User: The target is a DUF1858 domain-containing protein from Fervidobacteriaceae.

Target sequence: MSGNVYINENTSFEKIAEYFPYLIQPLLEKGIKVIVCGDVKWGTIGEEIEKMGLKKEDILKELNEIAQKNGGPVRSLKLDL

Starting antibody Fv: VH: QVQLQESGPGLVKPSETLSLTCTVSGFSVGDHYWHWVRQAPGKGLEWLGVIYDDGGTDYNTPFTSRLTISVDTSKNQFSLKLSSVTAADTAVYYCARSYIGNLDHWGQGTLVTVSS VL: EIVLTQSPDFQSVTPKEKVTITCRASQSVQIMLHWYQQKPDQSPKLLIKHAKFLESGIPSRFSGSGSGTDFTLTINSLEAEDAATYYCQQGLRYPWTFGQGTKLEIK

Here is the predicted structure of the unmutated complex.
């Protein structure tokens, strides 16, 4: 039952920064800034991937593999949103 | 503009419950994440736990059985209860707000002494 | 639990000198490393967030660098008002942890 999908195209950068902060560095290595000048970038990961002309399915798969290795969200969840 | 102020008894007897309240102004308590941090006299900072905007909590491991953090949105406050205290719980207690992994607003701190 | 170890524990410095304080994490915290200043009888104050970004209102003589496990706080011309204890803190994983602190004194 592993293999949860934690990140999809509609996931906001705020959710990435708060729930999955370990993705910030890997995303930066791909040219995607989650934090800009000390603040969270507005919008969703899918919108940014599309603007950069990257393959959305490949990026999201890689992000979810990283999230799986890191045990999912870092905070306790009351509800999975 | 944002202000956090701790309040509660400064003296608590051993085995009793330490109870503190943080009053928040400038923000709605329901919109942010709120933490308790303490500092024993002459010592470093120790993170105790956090309460999230959805009411969920995470506690530092040694405190999971004794610590409760809660929120009262009607008073714009959040609170700490630490049960079964000993002298080792004597410290300055700070409330704080987090933003993306850091603590950017702090209360002034309140000393709680655990003594007979 | 991620342990943060600061160096040095104490440093006595002359005004106008450059001061360097290091923080080493027991495992990678990526960029989620923050620095605080605490003066006697005061609460901590956030100086540097996310390894290198100055918090609003903090003088530009303060700077931070590093990622992963090794981080540095630099004060590029110490002022007398900078005498304080400095803490690093990681916010990547709960429980959040602080370094043991570095006390700076003015000669």

Expert: All structures and binding effects here are computational predictions, with no experimental measurement behind them.

User: With H: and L: marking the binder's heavy and light chains, each numbered sequentially, rate L:Tyr94→Asp: helps, hurts, or neutral?

Expert: It is predicted to hurt. In CDR-L3, the tyrosine rests against target Val74 and Arg75. Aspartate trades that packing for a salt bridge to Arg75, while H:Asp53 and H:Tyr33 lose their bonds to the same arginine. New hydrogen bonds to target Glu18 and Tyr19 apparently fail to compensate.

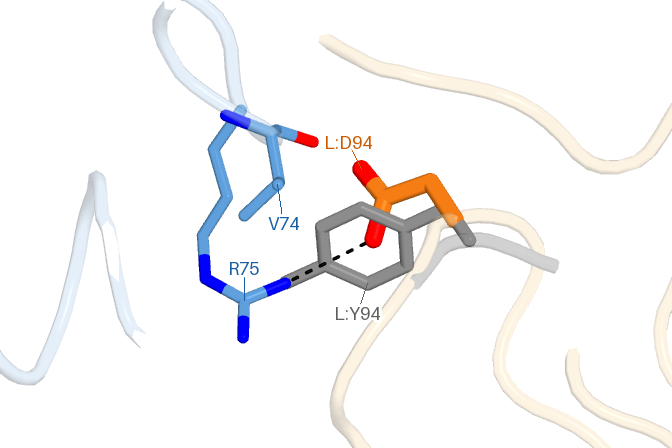
L:Tyr94→Asp beside target Val74 and Arg75, with the old side chain gray, the new one orange and the target residues blue. The close-ups each come from a single predicted structure, whose polar contacts are dashed; the text counts only contacts that most of the models share.

User: Does H:Asp58→Tyr leave binding intact?

Expert: No, it severely impairs predicted binding. This CDR-H2 aspartate sits against target Ser76, hydrogen bonding to both its side chain and its backbone. With tyrosine, the complex has no reliable arrangement, perhaps because a bulky ring cannot reproduce that close polar fit.

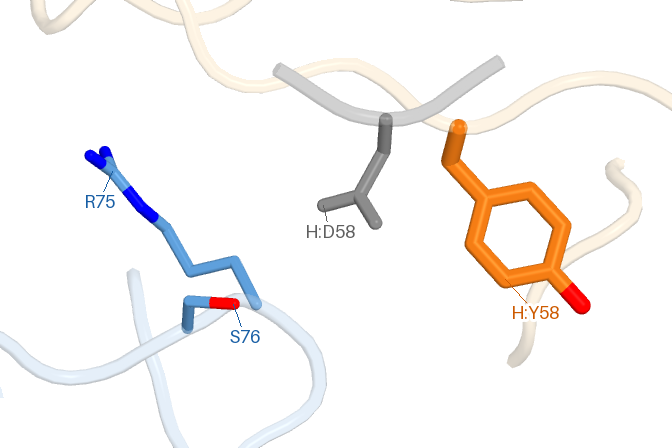
H:Asp58→Tyr beside target Arg75 and Ser76.

User: What happens to binding when the binder carries H:Tyr99→Leu?

Expert: Binding is expected to deteriorate. The tyrosine, in CDR-H3, only grazes target Gly38, Asp39 and Val40, and leucine makes no lasting contact. Elsewhere, target Glu18 loses a hydrogen bond to H:Tyr33 and gains one to the H:Ile100 backbone. These shifts do not clearly explain the decline.

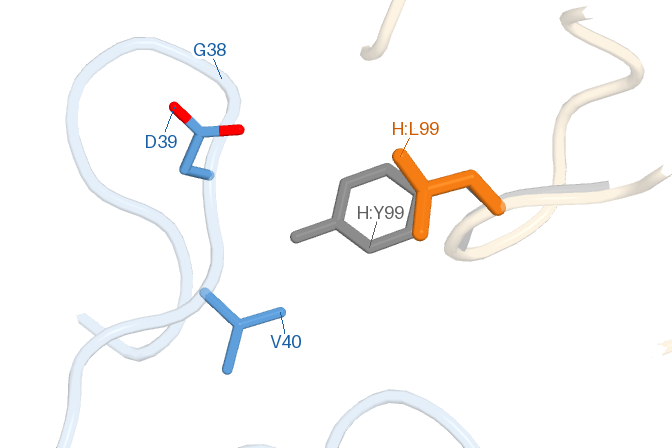
H:Tyr99→Leu beside target Gly38, Asp39 and Val40.

User: If you tried H:Asp58→Ser, what outcome would you anticipate?

Expert: A decline in predicted binding. Serine can form hydrogen bonds, but the binder can no longer be placed with confidence. Being shorter and uncharged, it probably cannot hold target Ser76 as the carboxylate does.

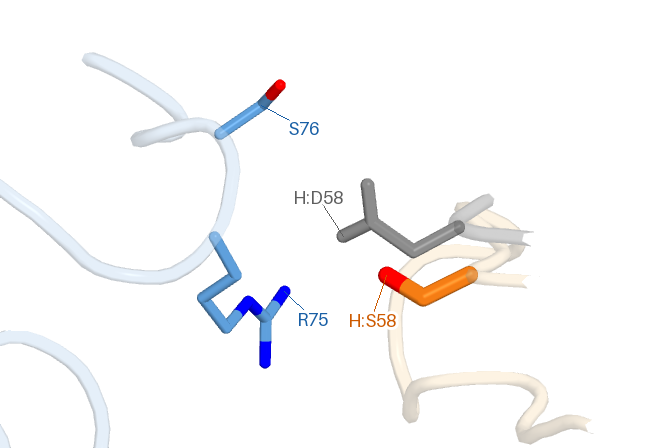
H:Asp58→Ser with target Arg75 and Ser76.

User: Rate H:Ile100→Thr: helps, hurts, or neutral?

Expert: It hurts badly in the prediction. This CDR-H3 isoleucine nestles among target Ala17, Glu18, Ile35 and Val40, and the threonine variant finds no dependable binding mode. A smaller, more polar side chain seems a poor match for this largely hydrophobic patch.

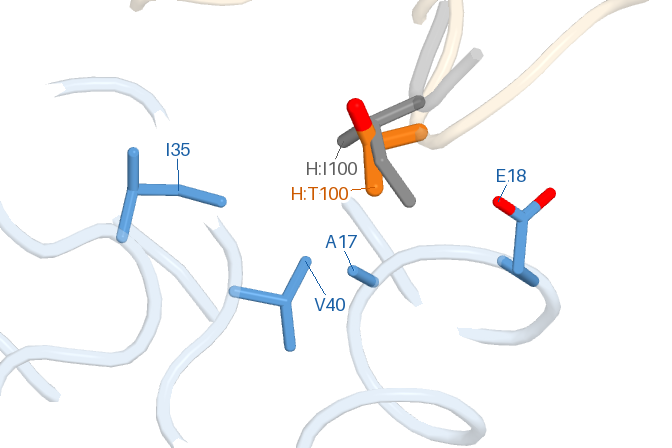
H:Ile100→Thr with target Ala17, Glu18, Ile35 and Val40.

User: Does H:Tyr33→Asp leave binding intact?

Expert: Yes, and predicted binding improves greatly, so this becomes the baseline. The CDR-H1 tyrosine hydrogen bonds to target Glu18 and Arg75, whereas aspartate only brushes Arg75. The gains appear in CDR-H3: H:Tyr99 now hydrogen bonds to target Asp39, and H:Ile100 exchanges its contact with Ala17 for one with Asp39. Removing the ring may let that loop settle better against the target.

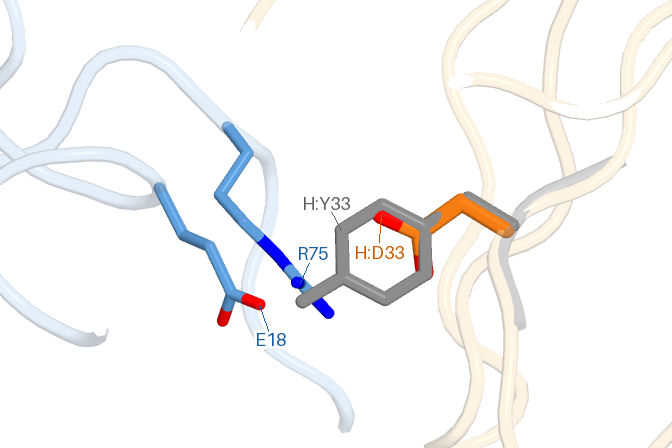
H:Tyr33→Asp beside target Glu18 and Arg75.

User: What happens to binding with L:Phe53→Arg?

Expert: It is predicted to improve, and the mutation joins the baseline. Both side chains at this CDR-L2 position lie against target Cys37 and Gly38, so packing does not explain the gain. Arginine's polar tip may better suit the backbone exposed around that glycine.

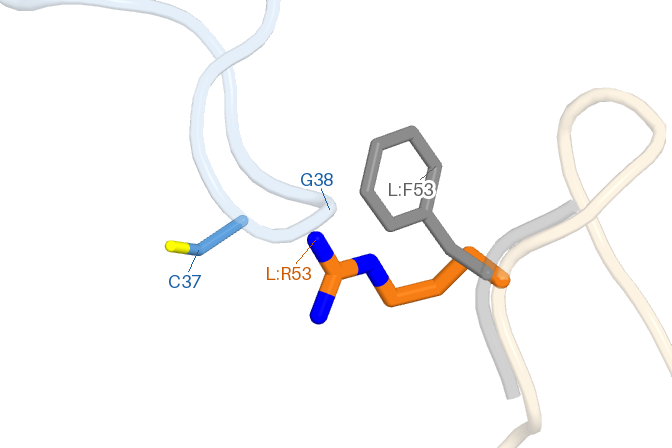
L:Phe53→Arg beside target Cys37 and Gly38.

User: What would you anticipate from H:Tyr99→Thr?

Expert: A steep decline in computed binding. In the current baseline, the tyrosine hydrogen bonds to target Asp39. Threonine also has a hydroxyl but keeps no stable contact, presumably because it is too short to span the gap.

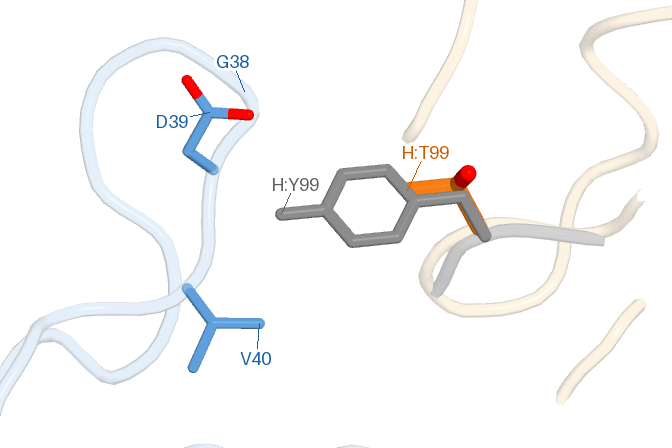
H:Tyr99→Thr with target Gly38, Asp39 and Val40.

User: Rate H:His32→Asn: helps, hurts, or neutral?

Expert: Neutral, by prediction, so the baseline keeps histidine. Neither residue at this CDR-H1 position engages the target consistently, which fits the lack of effect.

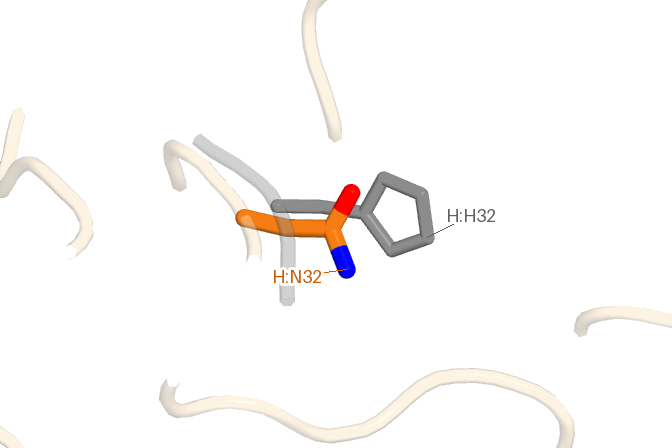
H:His32→Asn, with no target residue near enough to draw.

User: Does H:Ile100→His leave binding intact?

Expert: No, modelled binding is much weaker. Isoleucine fits against target Ile35, Asp39 and Val40, while histidine retains only Val40. Its flat, polar ring probably cannot fill the space as a branched hydrocarbon does, in line with the threonine round at this position.

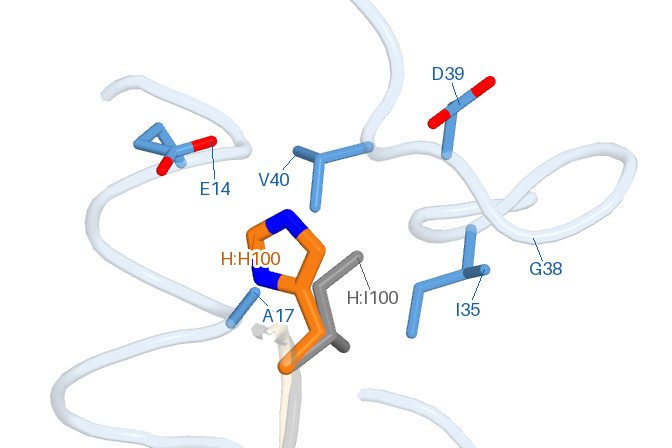
H:Ile100→His among target residues including Ile35, Asp39 and Val40.

User: What happens when the binder carries L:His50→Gly?

Expert: Binding is expected to deteriorate sharply. The CDR-L2 histidine leans on target Ile35, and glycine has no side chain to maintain that contact. The mutation likely uncovers part of a hydrophobic residue that L:His50 and H:Ile100 shield together, and it may also loosen the loop.

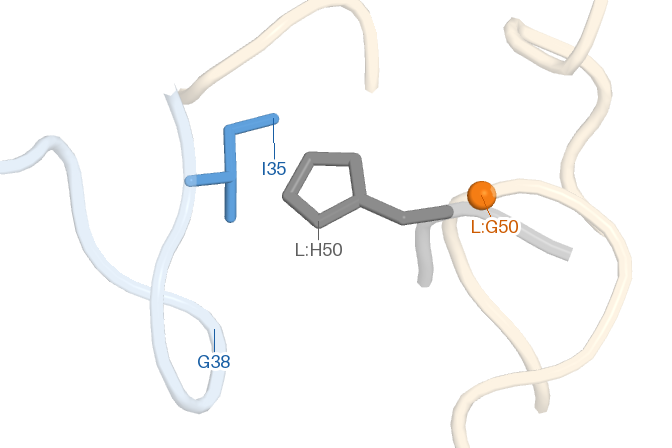
L:His50→Gly beside target Ile35 and Gly38.

User: If you tried H:Gly56→Pro, what would you anticipate?

Expert: A predicted improvement, which is carried into the baseline. Glycine at this CDR-H2 position hardly reaches target Lys78, but proline lies along Ser76, Leu77 and Lys78. The H:Thr57 backbone gains a hydrogen bond to Ser76, while the H:Asp54 backbone loses one to Lys78. The ring's added surface, and possibly its stiffening of the loop, seem to outweigh that loss.

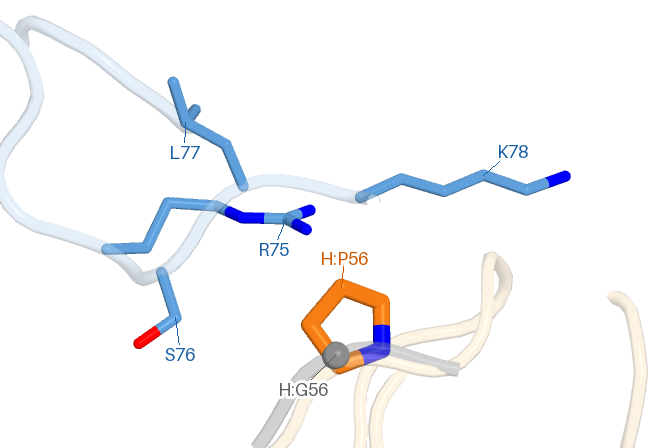
H:Gly56→Pro along target Arg75, Ser76, Leu77 and Lys78.

User: How would you rate H:Tyr99→Met?

Expert: It hurts predicted binding. The tyrosine now rests on target Asp39 and hydrogen bonds to both Asp39 and the Val40 backbone. Methionine holds none of these contacts, suggesting that a flexible nonpolar chain cannot replace a rigid ring tipped with a hydroxyl.

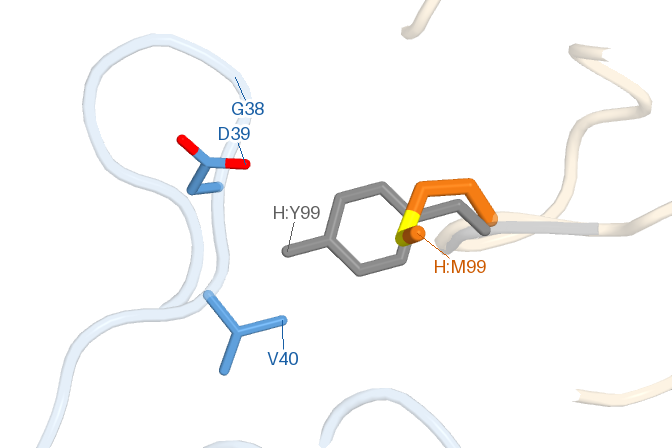
H:Tyr99→Met beside target Gly38, Asp39 and Val40.

User: Does binding stay intact with H:Asp58→Ile?

Expert: No, it is predicted to suffer heavily. Isoleucine is close to aspartate in length, but its side chain cannot hydrogen bond to target Ser76. No trustworthy complex emerges, so the loss of those bonds is only the likely cause.

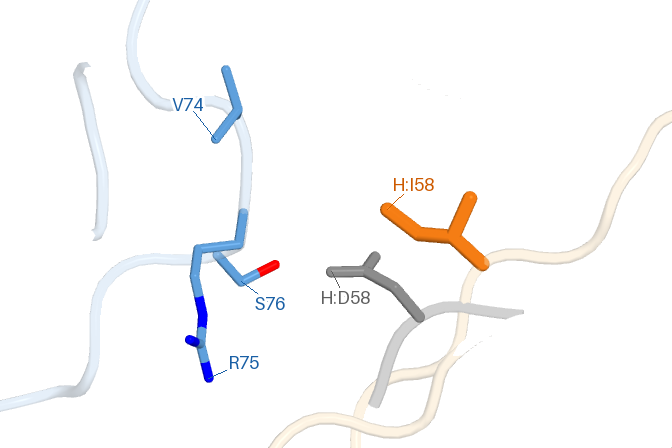
H:Asp58→Ile with target Val74, Arg75 and Ser76.

User: What happens to binding with H:Tyr99→Phe?

Expert: The prediction is that it weakens. Phenylalanine still rests on target Asp39 but loses the hydrogen bonds to Asp39 and Val40. Since only the hydroxyl is removed, this round points to that group contributing beyond the ring's packing.

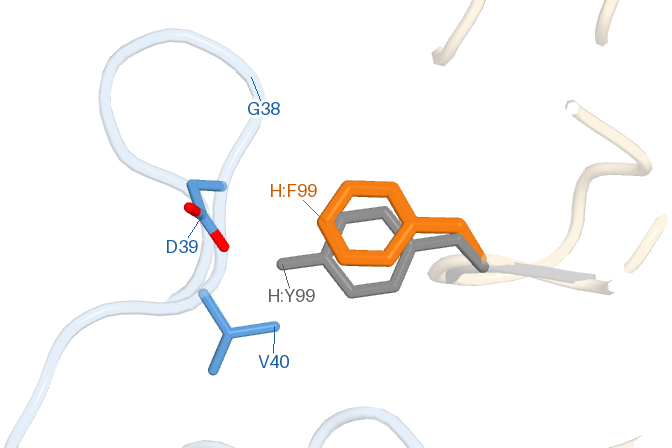
H:Tyr99→Phe with target Gly38, Asp39 and Val40.

User: What outcome would you expect from L:Leu92→Trp?

Expert: A large drop in predicted binding. The CDR-L3 leucine tucks against Pro21 and Tyr22 in a target helix. With tryptophan, the binder's placement becomes uncertain, plausibly because there is too little room for the indole ring.

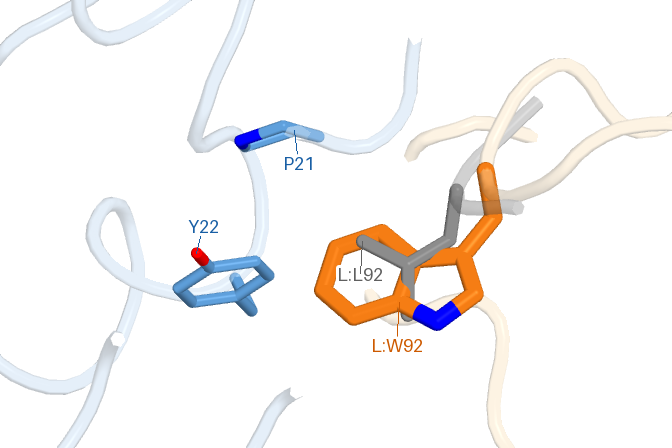
L:Leu92→Trp beside target Pro21 and Tyr22.

User: Rate H:Pro56→Asp: helps, hurts, or neutral?

Expert: It is computed to hurt a great deal. Proline's packing along target Ser76, Leu77 and Lys78 gives way to glancing contacts. Aspartate forms no salt bridge despite the nearby Arg75 and Lys78, so shape appears to matter more than charge here.

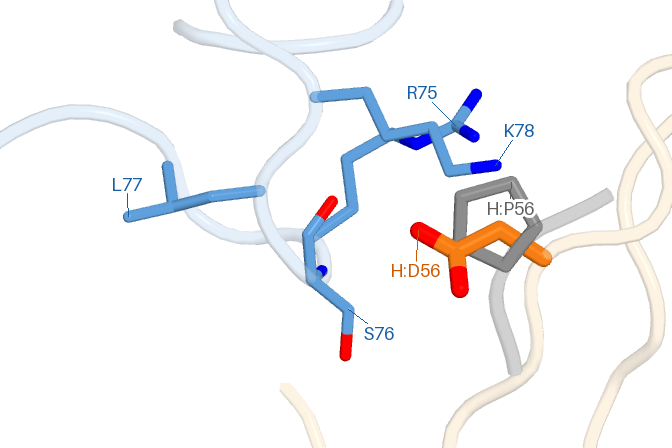
H:Pro56→Asp along target Arg75, Ser76, Leu77 and Lys78.

User: Does H:Asp58→Lys leave binding intact?

Expert: No, predicted binding is strongly impaired. Lysine replaces the compact hydrogen bond acceptor facing target Ser76 with a long, positive donor, and no convincing bound structure results. Repulsion from target Arg75 could contribute, although uncharged replacements also fare poorly.

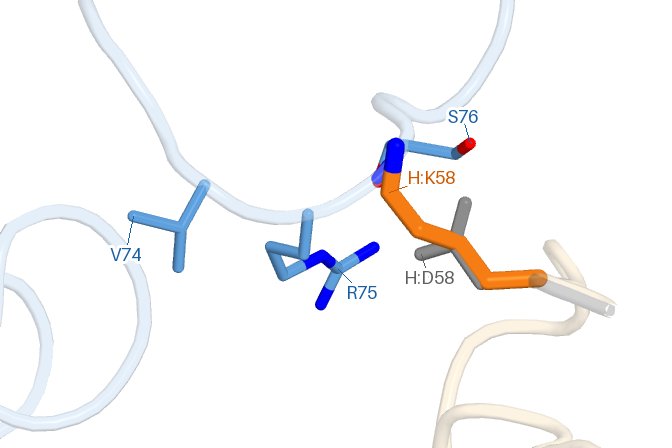
H:Asp58→Lys laid onto the earlier design's pose, with target Val74, Arg75 and Ser76.

User: Which design comes out best overall?

Expert: The one carrying H:Tyr33→Asp/H:Gly56→Pro/L:Phe53→Arg. It is predicted to bind far better than the start, with a confidently modelled interface.

Final sequence: VH: QVQLQESGPGLVKPSETLSLTCTVSGFSVGDHDWHWVRQAPGKGLEWLGVIYDDGPTDYNTPFTSRLTISVDTSKNQFSLKLSSVTAADTAVYYCARSYIGNLDHWGQGTLVTVSS VL: EIVLTQSPDFQSVTPKEKVTITCRASQSVQIMLHWYQQKPDQSPKLLIKHAKRLESGIPSRFSGSGSGTDFTLTINSLEAEDAATYYCQQGLRYPWTFGQGTKLEIK

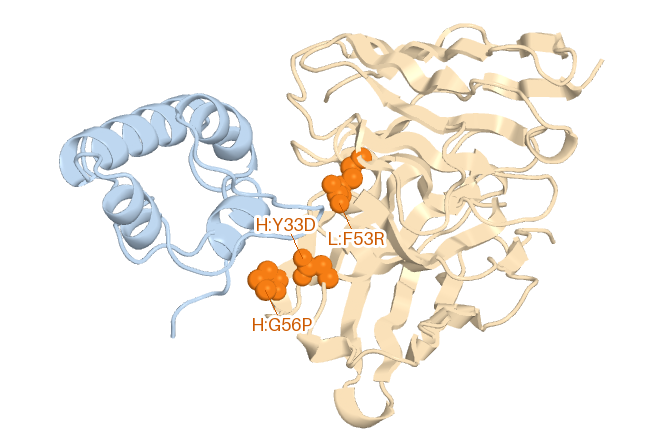
The whole final complex, with the target pale blue, the binder pale orange and the side chains that differ from the start as orange spheres.

User: What does this target want from a binder?

Expert: The predictions favor a close fit to two target loops. Along Val74 to Lys78, they prefer a short carboxylate at H:Asp58 to hold Ser76, a compact ring at H:Pro56, and the aromatic packing of L:Tyr94. H:Tyr52 and H:Asp54 also engage Arg75, though neither is varied.

Along target Ile35 to Val40, they favor a branched hydrophobe at H:Ile100, both the reach and the hydroxyl of H:Tyr99, and a side chain covering Ile35 at L:His50. They also favor the long, polar L:Arg53, which hydrogen bonds to the Cys37 backbone in the final model. Elsewhere, the small H:Asp33 is preferred to tyrosine, even though it sits near the like-charged target Glu18.

The predictions argue against replacing H:Asp58 or H:Tyr99, making H:Ile100 polar, or crowding target Pro21 and Tyr22 with a large ring in place of L:Leu92. They also discourage giving up good packing just to put an acid near a positive charge on the target.